Q: What chemical problem does this site on the tRNA/rRNA methyltransferase pose?

A: It mixes aromatic rings, exposed backbone and charged side chains. A binder has to cover the greasy surfaces while giving polar groups partners to replace the water they lose.

Q: Here is the target: MQTDNLEQGFFGIGIQNGKTPENLGVLWRSAQNMGASFIYTIGNRYSKQACDTHKAVGAMPYFHYETFEDFYAHLPKGAMLVGVELNESAEHLEDFKHPRRCVYLLGAEDHGLSNQAIDKAHYLVKFKSTLSLNVSVAGSIVMYDRGMKTEFST

And the starting 93-residue minibinder: DENRAEFVFEFPEATFKVEAERLNDDDDEEEIDYFISFDLPKGDPDLSFEKQALIARAIAKILEAALTNIKDPGEVAANQDRYQRLAEEVVAQ

How do they meet?

A: The binder's third strand pairs with the target strand around Phe63, and its first helix runs from target Phe10 toward Gly58. All structures and outcomes here are computed, with no measured affinities behind them.

Q: Tell me plainly whether E64Y helps or harms binding.

A: It is predicted to help, and becomes the parent, the design to build on. In the binder's first helix, Glu64 only grazes target Val57 and Gly58, whereas Tyr64 rests against Ala59. The ring probably covers this uncharged loop better.

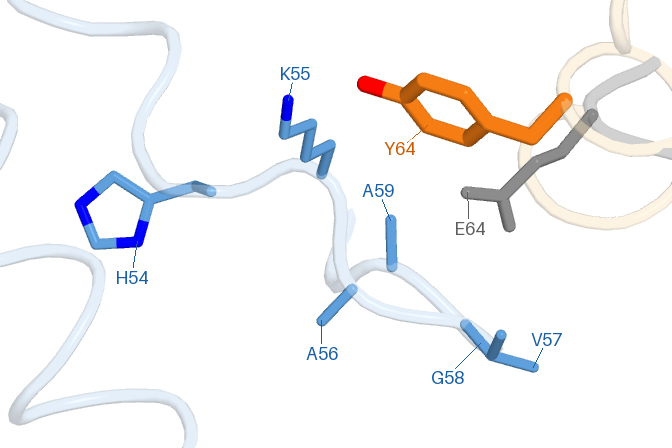
E64Y beside target residues His54 to Ala59, with the old side chain gray, the new orange and the target blue. Each close-up shows one of several predicted models, with close polar atoms joined by dashes; the discussion ignores those that don't recur across predictions.

Q: Is D33A a gain or a loss?

A: A predicted loss, so the parent stays. Binder loop residue Asp33 skims target Lys55, while alanine skims target Ala56. Removing a negative charge near lysine may hurt, though contacts also change elsewhere.

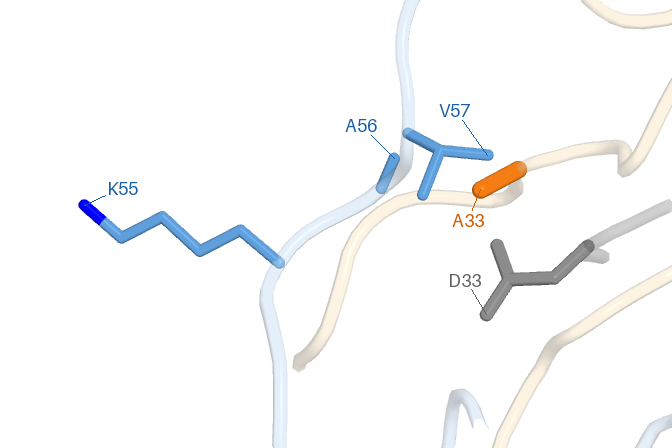
D33A near target Lys55, Ala56 and Val57.

Q: Claim: F38R binds better than the parent. Agree or disagree?

A: Disagree; it is predicted to bind far worse. Binder Phe38, in the third strand, lies against target Pro61, Tyr62 and Phe63, with backbone hydrogen bonds to Tyr62 and His64. With arginine, the binder cannot be placed reliably. A charge presumably suits this nonpolar patch poorly.

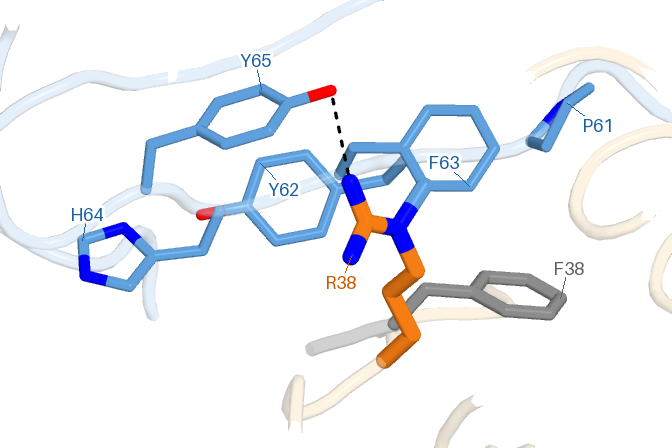
F38R beside target residues Pro61 to Tyr65.

Q: Would A60Q bind any differently from the parent?

A: Yes, far more strongly in the prediction, and it is carried forward. Ala60 on the binder helix hardly reaches target Ala59, but glutamine hydrogen-bonds to the backbone of both Gly58 and Ala59. Its length and amide seem to suit that loop. Binder Phe49 also gains contact with target Arg101.

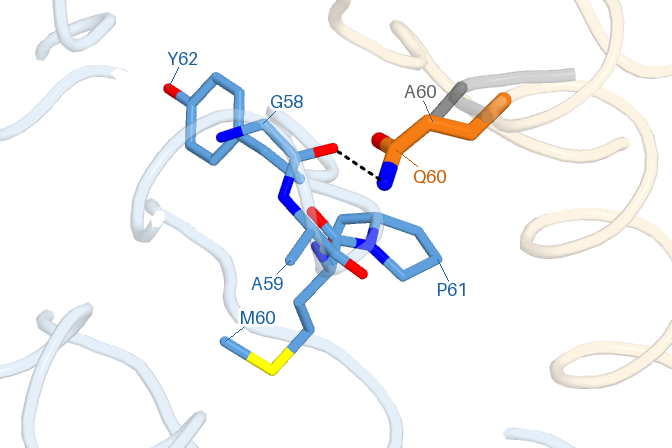
A60Q beside target residues Gly58 to Tyr62.

Q: Does E50H reduce the binder's hold?

A: Yes, the modelled hold is reduced. Binder helix residue Glu50 contacts target Phe10 and forms a salt bridge with Arg101. Histidine keeps only Phe10, and binder Phe49 also loses touch with Arg101. The missing charge pair is a plausible cause.

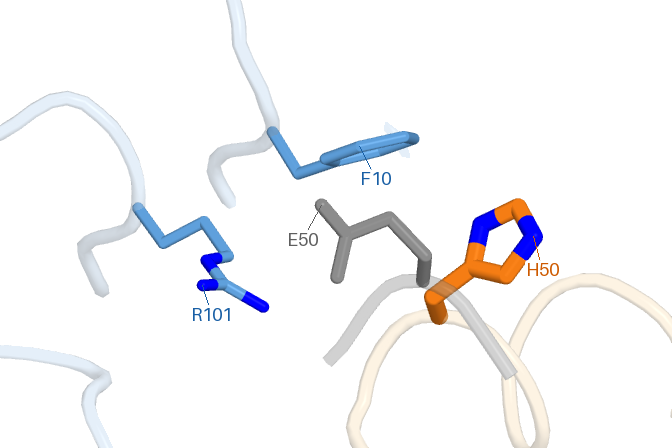
E50H with target Phe10 and Arg101.

Q: Does L23I + F38A + L40E + D46I help or harm?

A: It harms predicted binding greatly. In the parent's loops, Leu23 touches target Lys48, Leu40 touches His74, and Asp46 pairs with Lys77. The variant has no dependable bound structure. Losing the binder's Phe38 ring is a suspect, but no edit is isolated.

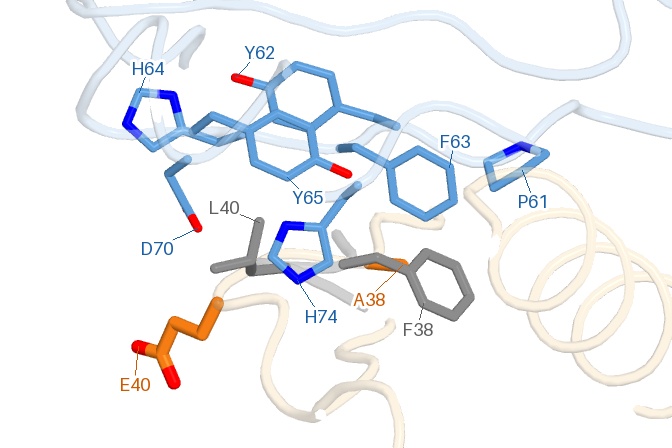
F38A + L40E near target Phe63, Tyr65, Asp70 and His74.

Q: Is E50D a gain or a loss?

A: A large computed loss. Like glutamate, binder Asp50 touches target Phe10 and bridges to Arg101. Elsewhere, binder Phe38 loses packing with target Tyr62, and binder Asp33 trades target His54 for Lys55. The shorter side chain may strain the fit, but the local contacts don't explain so large a drop.

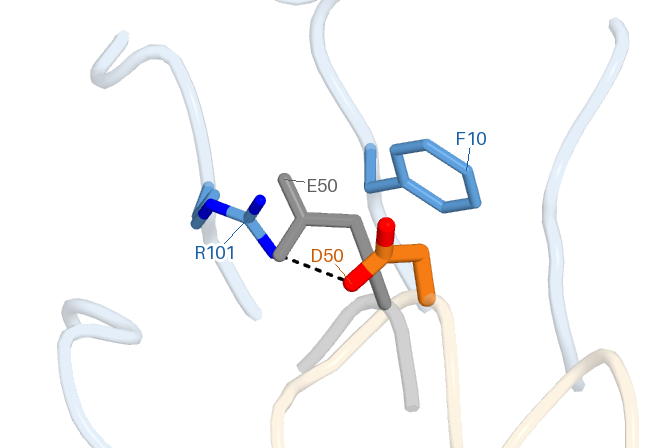
E50D with target Phe10 and Arg101.

Q: Claim: D39E + Y64R beats the parent. Agree or disagree?

A: Agree; it is expected to bind better, and both edits stay. On the binder's third strand, Glu39 keeps aspartate's salt bridge to target Arg45, though it nears the similarly charged Glu66. Binder Tyr64, which in this parent only brushes target Val57 and Gly58, gives way to an arginine that hydrogen-bonds to Gly58's backbone. Binder Phe16 also meets target Phe63. Neither edit can take sole credit.

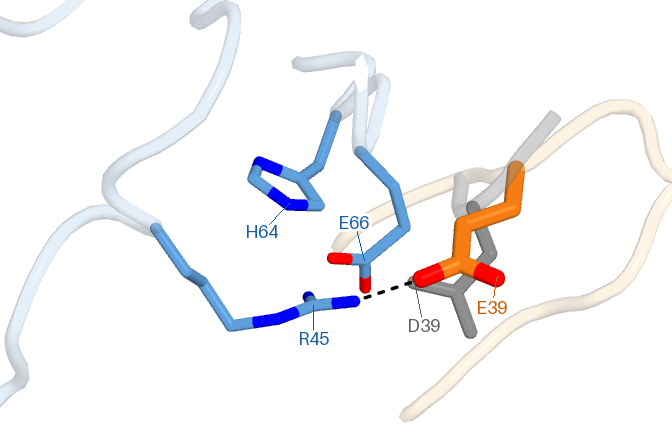
D39E with target Arg45, His64 and Glu66.

Q: Would E50L change binding?

A: Yes, it is predicted to be far weaker. Binder Leu50 cannot pair with target Arg101 and scarcely meets Phe10, while binder Phe49 again loses Arg101. A purely greasy side chain seems a poor substitute here.

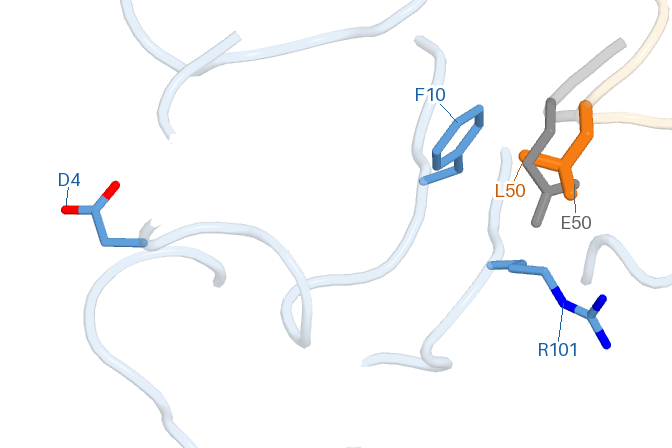
E50L with target Asp4, Phe10 and Arg101.

Q: Does F35N + F38V loosen the hold?

A: Yes, the predicted hold is greatly reduced, and no trustworthy docking emerges. Binder Phe35 normally nestles against target Trp28, Tyr46 and Tyr62, while binder Phe38 covers Pro61 to Phe63. Removing both rings probably strips the third strand of much of its packing.

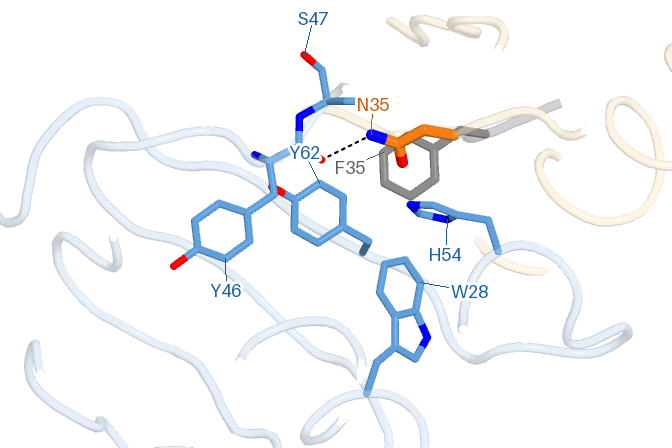
F35N with target Trp28, Tyr46 and Tyr62.

Q: Tell me whether E6V + G43D + L47I + I70V helps or harms.

A: It helps, by prediction, and becomes the parent. Binder positions 6, in the first strand, and 70, in a loop, make no lasting target contact before or after. Binder loop residue Ile47 keeps leucine's backbone hydrogen bond to target Lys77. Binder Gly43 grazes target His74, whereas Asp43 sits near the like-charged Asp70. These contacts don't explain the gain. It may be indirect, since binder Glu19 now pairs with target Arg45, binder Leu23 meets Cys51, and binder Lys42 makes a backbone hydrogen bond to His74.

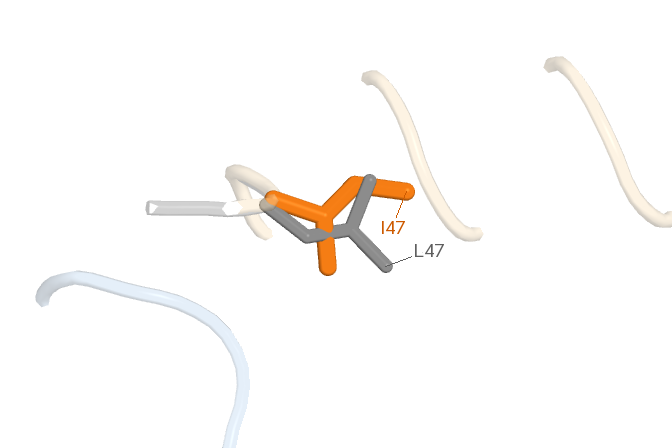
L47I, with no target residue close enough to be drawn.

Q: Is N3L + R22K + Q52R + R57M a gain or a loss?

A: A predicted loss. Binder loop position 3 makes no steady contact either way, and strand position 22 still just brushes target Lys48. On the helix, Arg52 keeps glutamine's contact with target Phe63, adding Pro76 and a hydrogen bond to Tyr65. But binder Arg57 lies against target Met1, Gln2 and Ala59, where methionine only skims Ala59 and Pro61, and binder Gln60 loses its bond to Ala59. Those losses may outweigh the additions.

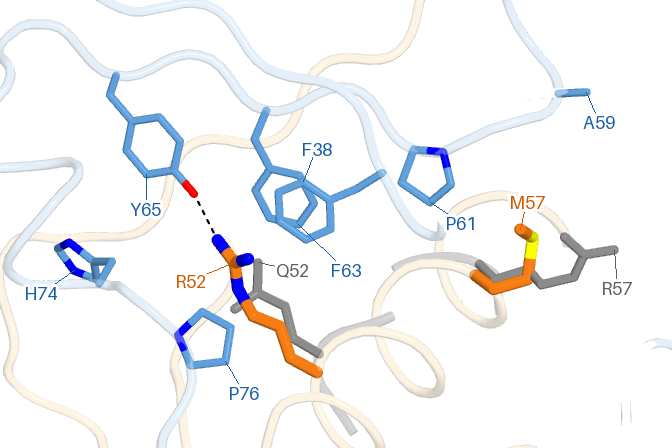
Q52R + R57M with target Ala59, Pro61, Phe63, Tyr65 and Pro76.

Q: Claim: F38L + F49L + A56F + R57W binds better. Agree or disagree?

A: Disagree; computed binding is far worse, with no credible placement. Binder Phe49, on the helix, fills a pocket that includes target Phe10, Phe11, Phe38 and Pro76, and binder Ala56 sits against target Pro61 and Phe63. Shrinking two aromatic anchors while enlarging positions 56 and 57 could create both gaps and crowding.

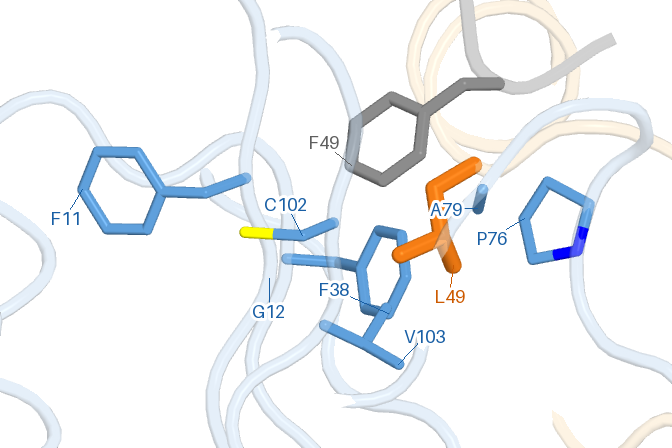
F49L laid onto the parent's pose, with target Phe11, Phe38, Pro76, Ala79 and Val103.

Q: Would E29P + R57L + Q60A + R64Y bind any differently?

A: Yes, far more weakly by prediction, and its position on the target is uncertain. Binder loop residue Glu29 has no regular partner, but binder Arg57, Gln60 and Arg64 all engage the target's Gly58–Ala59 loop. Replacing them together probably releases it, although proline could contribute.

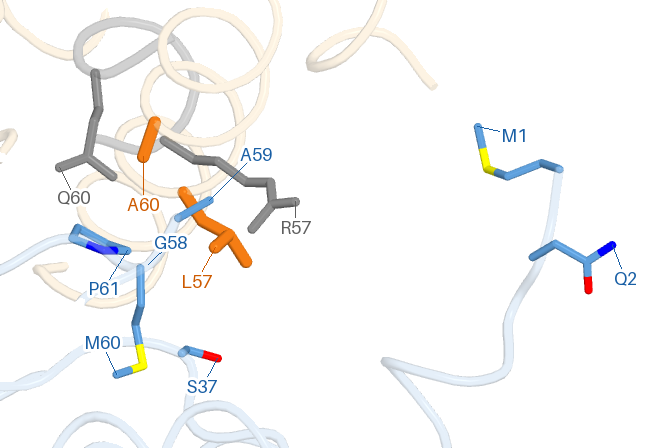
R57L + Q60A with target Met1, Gln2, Gly58 and Ala59.

Q: Does K42R + I47G + Q60A + R64E reduce the hold?

A: Yes, the modelled hold falls sharply, and the binder shifts. In its loop, Arg42 keeps the bond to target His74 and adds a salt bridge to Asp70, but Gly47 loses the backbone bond to Lys77. Binder Ala60 and Glu64 touch target Ala59 without the former hydrogen bonds. Binder Phe16, Glu19 and Leu23 lose contacts too. The new charge pair apparently cannot compensate.

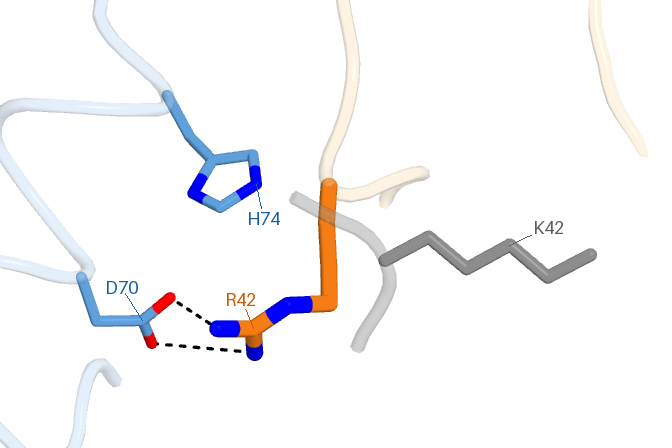
K42R with target Asp70 and His74.

Q: Which design is best overall?

A: The one carrying E6V + D39E + G43D + L47I + A60Q + E64R + I70V, predicted to bind far better than the start, with a confidently modelled interface: DENRAVFVFEFPEATFKVEAERLNDDDDEEEIDYFISFELPKDDPDISFEKQALIARAIQKILRAALTNVKDPGEVAANQDRYQRLAEEVVAQ

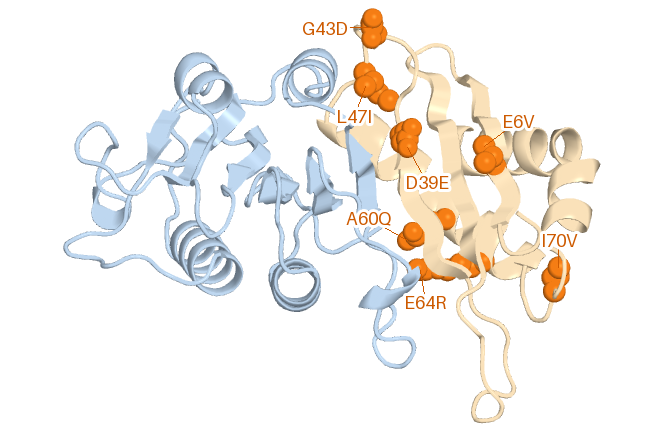
The final complex, with the target pale blue, the binder pale orange and side chains that differ from the start as orange spheres.

Q: What does this target want from a binder?

A: The predictions favor aromatic anchors at binder positions 35, 38 and 49, with the third strand paired to the target's backbone. Of these, only Phe38 is tested alone. They favor glutamate at 50, facing target Arg101, and glutamine at 60, reaching the backbone of the target's Gly58–Ala59 loop. Arginines at 57 and 64 appear to support that grip, though the evidence comes from combined edits.

They disfavor replacing binder Phe38, changing Glu50 even to aspartate, trimming Asp33 to alanine, or stripping the helix of its hydrogen-bond donors to that loop.